The surface this nanobody covers is a stretch of helices with a neighbouring loop and strand, on a nucleotidyltransferase domain-containing protein from a Bacteroidales bacterium.

Target sequence: MNIAIQNLASDLKSRFPEICFAFLFGSSQDGEVREGADIDLAVWLEDPSKRAELIPRIIGVVEAVVPRISCDLTLLNDAGEQLAFEALTGRELFIRDEAMDHYAAWYSLTCREYEDTIAWMKKQLLYRGYEVQWDH

Starting nanobody: DVQLVESGGGVVQPGGSLRLSCVASGYSVSDAWVGWYRQAPGKEREKVAHIDIFGRTNYADSAKGRFTISRDESKNTVYLQMNSLRPEDTAAYYCRAIAPEPDGDYWGQGTLVTVSS

The two are predicted to dock like this:
């Protein structure tokens, strides 16, 4: 089934002012998800001490928007470097303008940690002679 | 020292086009997340478009289909091609670069775009 990524992004942004920025990653990032599969969602919370309250509520909204799919939520505030990089290379749902300082710090740190991997990925894209278009 | 210098702003009639340039020095634009922002009088600054280190682009709804962000690594420049301009596109336009370094968040000084008959 195809998920309505724009609807998911809009619902999360409007319902959760506590989410600074959010990404889809893994196999679900292009919007094609098999029934019974997971959606991998990554979020940065403005105040991660509220995670116990917020995580179940966020999962509930995602599963209401995308029925018959379970949501696997990663909290970027305390994710390891590998999960941060997977989210960074995933599909952007939204980044709040007022949260750009948090995003900038996270983006810069993650890219520094993965400098060699990023260089290799850029060489692969250049070698193949085409670009992958990420739009919404 | 990293510097970002915008140019290409000006006065244009509705329906016209402008190409903004953001020339970077001190850092390669291909190693940075680069975005274009705008701020109209009395409004908050908003992101219009960005291009990441992999060349992936993202656009605000107000810009989709009319604006194109691109980069030219050989000139260390990021462009914003603005087509079908409207009076509501009137704003100061700013370039922002996020480089993979501590305190690597840089802004240009801006270039003014006025769309009026």
């Amino acid at each position: 089934m195809n998920i309505a990524i724009q609807n998911l992004a809009s619902d999360l942004k409007s319902r959760f002012p506590e989410i600074c920025f959010a990404f889809l990653f893994g196999s679900s990032q292009d919007g094609e998800v098999r029934e019974g599969a997971d959606i991998d969602l990554a979020v940065w919370l403005e105040d991660p001490s509220k995670r116990a309250e917020l995580i179940p509520r966020i999962i509930g909204v995602v599963e209401a928007v995308v029925p018959r799919i379970s949501c696997d939520l990663t909290l970027l505030n305390d994710a390891g470097e590998q999960l941060a990089f997977e989210a960074l290379t995933g599909r952007e749902l939204f980044i709040r303008d007022e949260a750009m300082d948090h995003y900038a710090a996270w983006y810069s740190l993650t890219c520094r940690e993965y400098e060699d991997t990023i260089a290799w990925m850029k060489k692969q894209l250049l070698y193949r002679g085409y670009e992958v278009q990420w739009d919404h | 020292d990293v510097q970002l210098v915008e140019s290409g702003g000006g006065v244009v009639q509705p329906g016209g086009s402008l190409r903004l340039s953001c020339v970077a020095s001190g850092y390669s634009v291909s190693d940075a997340w680069v975005g274009w922002y705008r701020q109209a009088p009395g409004k908050e600054r908003e992101k219009v478009a960005h291009i990441d280190i992999f060349g992936r682009t993202n656009y605000a709804d107000s810009a989709k289909g009319r604006f194109t962000i691109s980069r030219d690594e050989s000139k260390n420049t990021v462009y914003l091609q603005m087509n079908s301009l409207r009076p509501e596109d009137t704003a100061a336009y700013y370039c922002r670069a996020i480089a993979p370094e501590p305190d690597g968040d840089y802004w240009g000084q801006g270039t003014l775009v006025t769309v009026s008959s």

Residues are numbered sequentially along each chain, not by an antibody scheme, and every substitution is in the binder. All structures and binding outcomes here are computational estimates, and none has been measured.

## Step 1: positions 58 and 105

Binder N58 grazes target E92, and D105 sits near the like-charged target D101. What comes of N to Y at position 58 (CDR2) with D to L at position 105 (CDR3)?

Result: A predicted gain, and both are kept. Y58 rests against target E92 and H136, and L105 against target M100 and A104. Added packing and relief of repulsion probably outweigh a lost salt bridge between binder R96 and target D101.

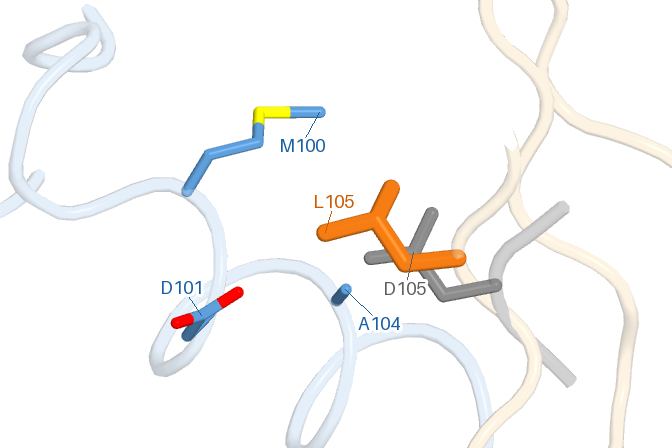
D to L at position 105 (old side chain gray, new orange), with target M100, D101 and A104 in blue. The close-ups each come from a single predicted structure, whose polar contacts are dashed; the description keeps to bonds found in a majority of the models.

## Step 2: positions 54 and 100

Binder F54 lies against target F85, T89, I118 and M121, while P100 skims target S108 and R112. What about F to G at position 54 (CDR2) with P to E at position 100 (CDR3)?

Result: Predicted binding is far weaker than for the best design so far, and neither is kept. The pose shifts, G54 has no stable contact, and E100 meets target S108. Glycine's flexibility or the new negative charge could be responsible.

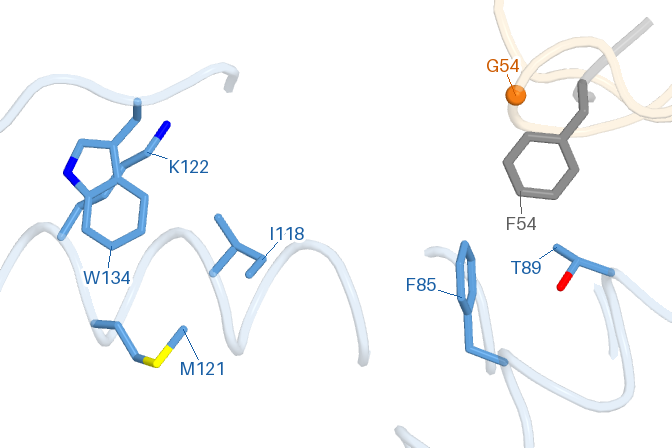
F to G at position 54, with target F85, T89, I118 and M121.

## Step 3: positions 54 and 56

Binder F54 has those same contacts, and R56 hydrogen-bonds to the backbone of target L88, T89 and G90. How does CDR2 take F to S at position 54 and R to K at position 56?

Result: The design is predicted to bind more tightly, and both carry forward. In a shifted pose, S54 only brushes target T89, while K56 bonds to that residue's backbone. Binder D31 and W33 gain backbone hydrogen bonds to target Y107, which may make up for the missing aromatic ring.

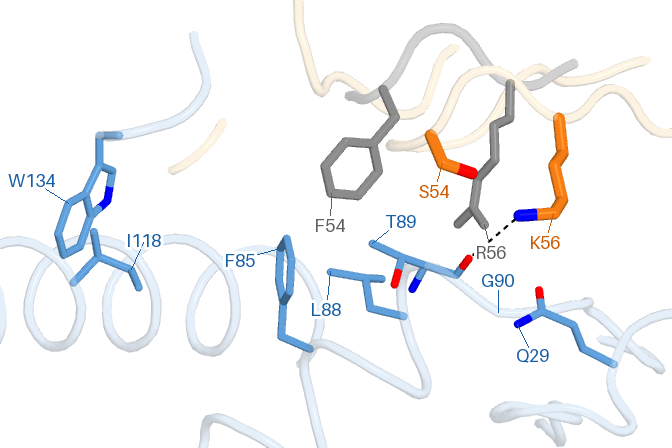
F to S at position 54 and R to K at position 56, with target L88, T89 and G90.

## Step 4: positions 96 and 100

In CDR3, R96 leans on target M100, and P100 hardly reaches target S108 and R112. What follows from R to F at position 96 and P to I at position 100?

Result: A large predicted loss, so both are dropped. F96 still meets target M100, and I100 contacts target Y107, S108 and C111. Binder A99 loses its backbone hydrogen bond to target S108, and I53 leaves target L88 and T89, so the new packing may unsettle other parts of the interface.

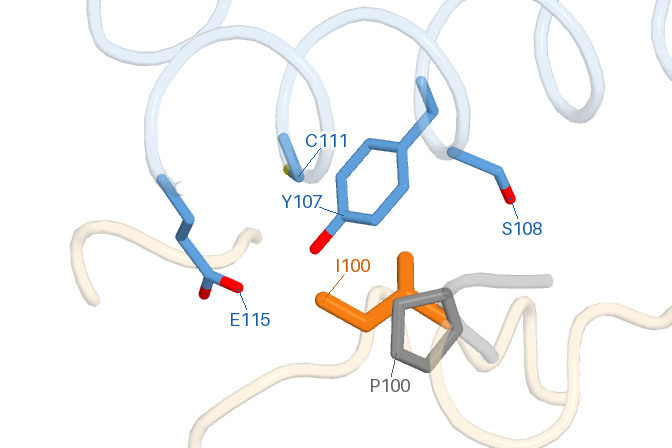
P to I at position 100, with target Y107, S108 and C111.

## Step 5: positions 58 and 105

Binder Y58 covers target R91 and E92 and bonds to the latter's backbone, while L105 touches target M100 and A104. What happens with Y to R at position 58 and L to I at position 105?

Result: Predicted binding is much weaker, and neither stays. No reliable pose emerges, so contacts cannot explain the loss.

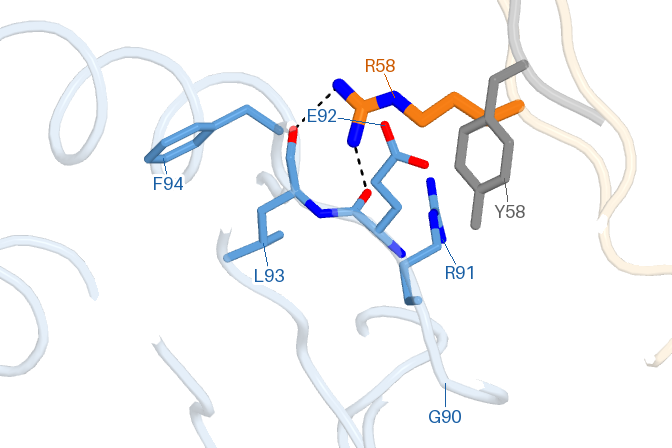
Y to R at position 58, with target G90, R91 and E92.

## Step 6: positions 31 and 100

The backbone of binder D31, in CDR1, bonds to target Y107, and P100 still skims target S108 and R112. What do D to G at position 31 and P to V at position 100 do?

Result: Predicted binding is essentially unchanged, and the best design so far stands. G31 keeps the bond, which needs no side chain. V100 meets target Y107 and C111, and binder D103 forms a salt bridge with target R112, perhaps offsetting the loss of binder A99's bond to target S108.

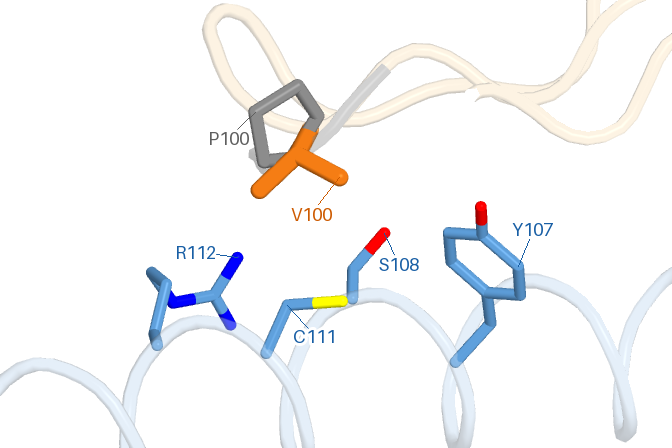
P to V at position 100, with target Y107, S108, C111 and R112.

## Step 7: positions 52 and 56

In CDR2, D52 grazes target G90, and K56 bonds to the backbone of target T89. How do D to R at position 52 and K to L at position 56 fare?

Result: The predicted loss is large, and both are discarded. There is no dependable pose to interpret, although a leucine side chain cannot donate lysine's hydrogen bond.

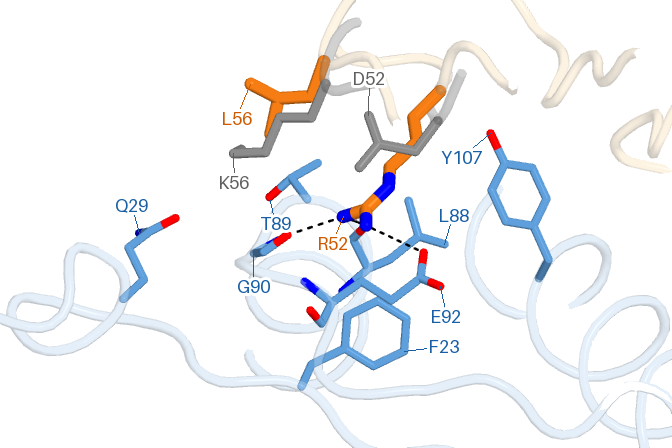
D to R at position 52 and K to L at position 56, with target T89, G90 and E92.

## Step 8: positions 52 and 53

Binder D52 lightly touches target G90, and I53 sits against target L88, T89 and Y107. What about D to Y at position 52 with I to Y at position 53?

Result: This design is predicted to bind far more weakly and is set aside. Y52 meets target Y107, while Y53 bonds to it through the backbone and touches target C111. These contacts do not explain the loss, though two adjacent rings may be too bulky.

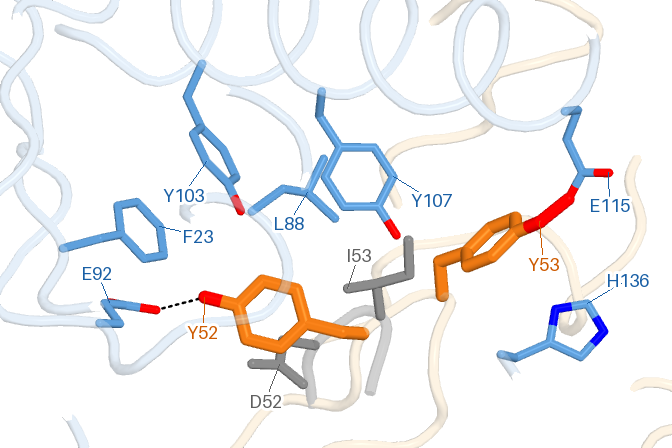
D to Y at position 52 and I to Y at position 53, with target L88, Y103 and Y107.

## Step 9: positions 98 and 101

In CDR3, I98 nestles against target Y103, A104 and Y107, and E101 brushes target S108 and R112. What comes of I to V at position 98 and E to K at position 101?

Result: Predicted binding is stronger, and both are adopted. V98 keeps the same partners, and K101 has no lasting contact. Binder P100 now reaches target C111, and K56 reaches target G90, suggesting that the loops settle more closely, though neither substitution can be credited alone.

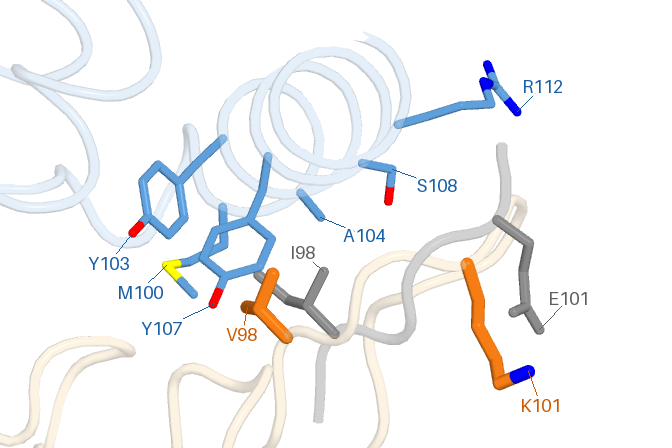
I to V at position 98 and E to K at position 101, with target Y103, A104, Y107 and R112.

## Step 10: positions 56 and 98

Binder K56 bonds to target Q29 and the T89 backbone, and V98 contacts target Y103, A104 and Y107. What happens with K to G at position 56 and V to I at position 98?

Result: A large predicted loss, and neither is kept. The pose moves, leaving both new residues without stable contacts. Since earlier designs accommodate I98, removing the lysine is the likelier cause.

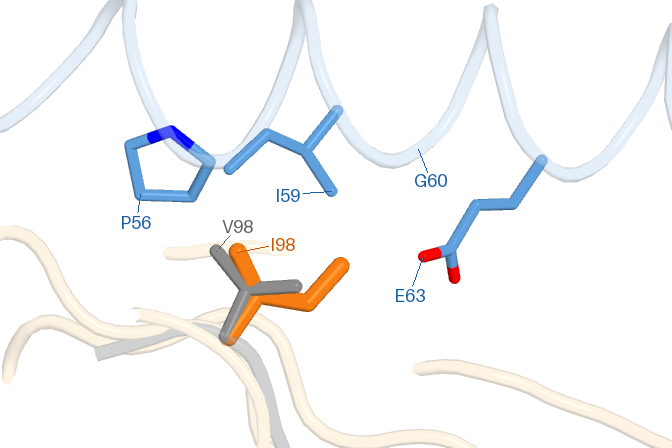
V to I at position 98, with the old binder laid onto the new pose, and target P56, I59, G60 and E63.

## Step 11: positions 31 and 96

Binder D31 bonds through its backbone to target Y107, and R96 rests on target M100. How do D to E at position 31 and R to K at position 96 compare?

Result: Although both preserve charge, predicted binding is far weaker, and they are dropped. E31 keeps the bond but lies near the like-charged target E115, and K96 scarcely reaches target M100. Repulsion and thinner packing may both contribute.

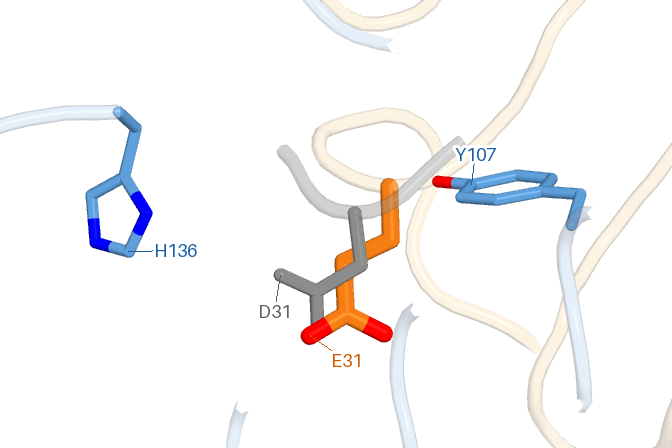
D to E at position 31, with target Y107 and H136.

## Step 12: positions 33 and 105

In CDR1, W33 spans target M100, Y103 and Y107, while binder L105 meets target M100 and D101. What follows from W to L at position 33 and L to S at position 105?

Result: The nanobody is predicted to bind much more weakly, so neither stays. No trustworthy pose is found, but both substitutions plausibly remove hydrophobic cover from target M100.

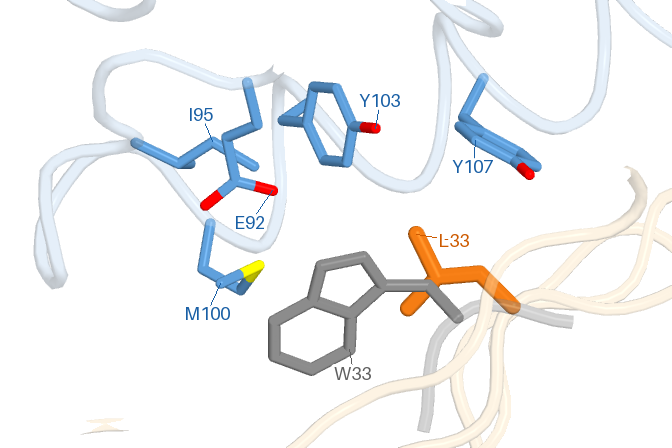
W to L at position 33, with target M100, Y103 and Y107.

## Step 13: positions 53 and 100

Binder I53 touches target L88 and Y107, and P100 touches target Y107 and C111. What about I to V at position 53 with P to D at position 100?

Result: The pair brings a large predicted loss and is discarded. V53 meets target T89 and Y107, and D100 lies near target E115, where repulsion is likely. Binder W33 also lets go of target Y107, and K56 loses its bond to target T89.

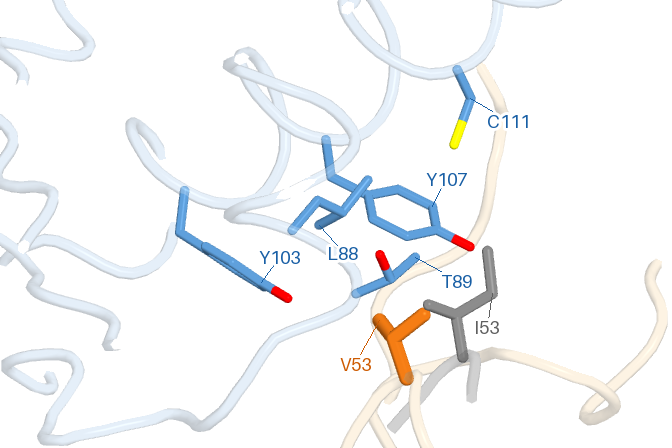
I to V at position 53, with target L88, T89 and Y107.

## Step 14: positions 57 and 104

Neither T57 in CDR2 nor G104 in CDR3 consistently touches the target. What do T to A at position 57 and G to N at position 104 do?

Result: Predicted binding is much weaker, and both are dropped. A57 stays out of contact, N104 touches target A104 and bonds to its backbone, and binder K56 leaves target G90. The contacts explain little, though altered loop shape is a possible cause.

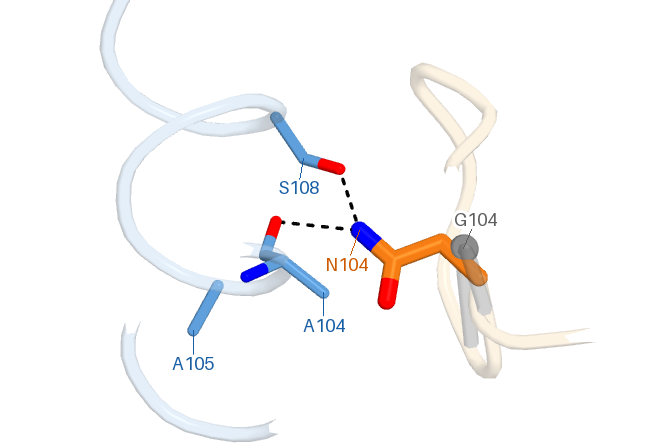
G to N at position 104, with target A104, A105 and S108.

## Step 15: positions 52 and 53

Binder D52 grazes target G90, and I53 rests on target L88 and Y107. How do D to N at position 52 and I to L at position 53 fare?

Result: A predicted loss, and neither is kept. N52 brushes target L88 and G90, and L53 contacts target F85, L88, T89 and Y107. The broader packing leaves the loss unexplained.

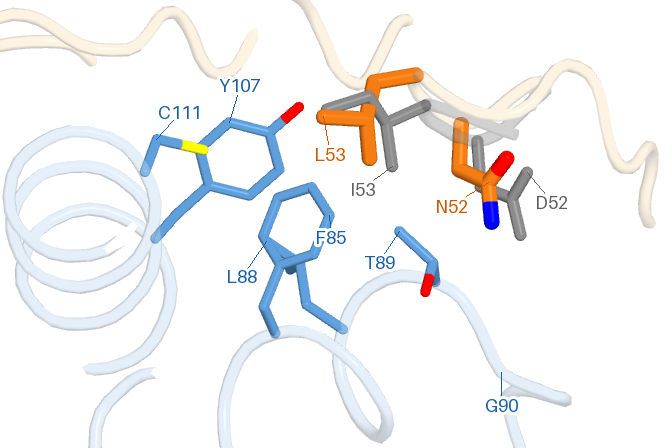
D to N at position 52 and I to L at position 53, with target F85, L88, T89, G90 and Y107.

## Which design comes out best?

The design from step 9 is predicted to bind far more tightly than the starting nanobody, and its interface is modelled with confidence. It carries Y58 and L105 from step 1, S54 and K56 from step 3, and V98 and K101 from step 9.

Final sequence: DVQLVESGGGVVQPGGSLRLSCVASGYSVSDAWVGWYRQAPGKEREKVAHIDISGKTYYADSAKGRFTISRDESKNTVYLQMNSLRPEDTAAYYCRAVAPKPDGLYWGQGTLVTVSS

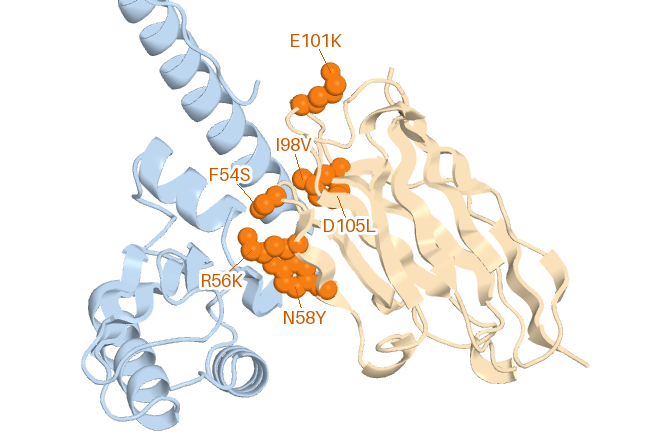
The whole final complex, with the target pale blue, the binder pale orange and side chains that differ from the start as orange spheres.

## What does this target want from a binder?

The predictions favor hydrophobic cover over the target's helical M100, Y103, A104 and Y107. The binder supplies it with a large aromatic at 33, aliphatic side chains at 53, 98 and 105, and the long arm of R96. Backbone hydrogen bonds run from binder positions 31 and 33 to target Y107, and from 99 to target S108.

Along target T89 to E92, they favor a long hydrogen-bond donor such as lysine at binder position 56 and tyrosine at 58, with binder K47 and H50 pairing with target E92.

Because the substitutions come in pairs, advice on single positions is tentative. In the binder, the predictions disfavor acidic residues at 100 or 105, bulky residues at 52 and 53, removing the donor at 56, and shrinking W33. Even added contacts and conservative swaps can accompany a predicted loss.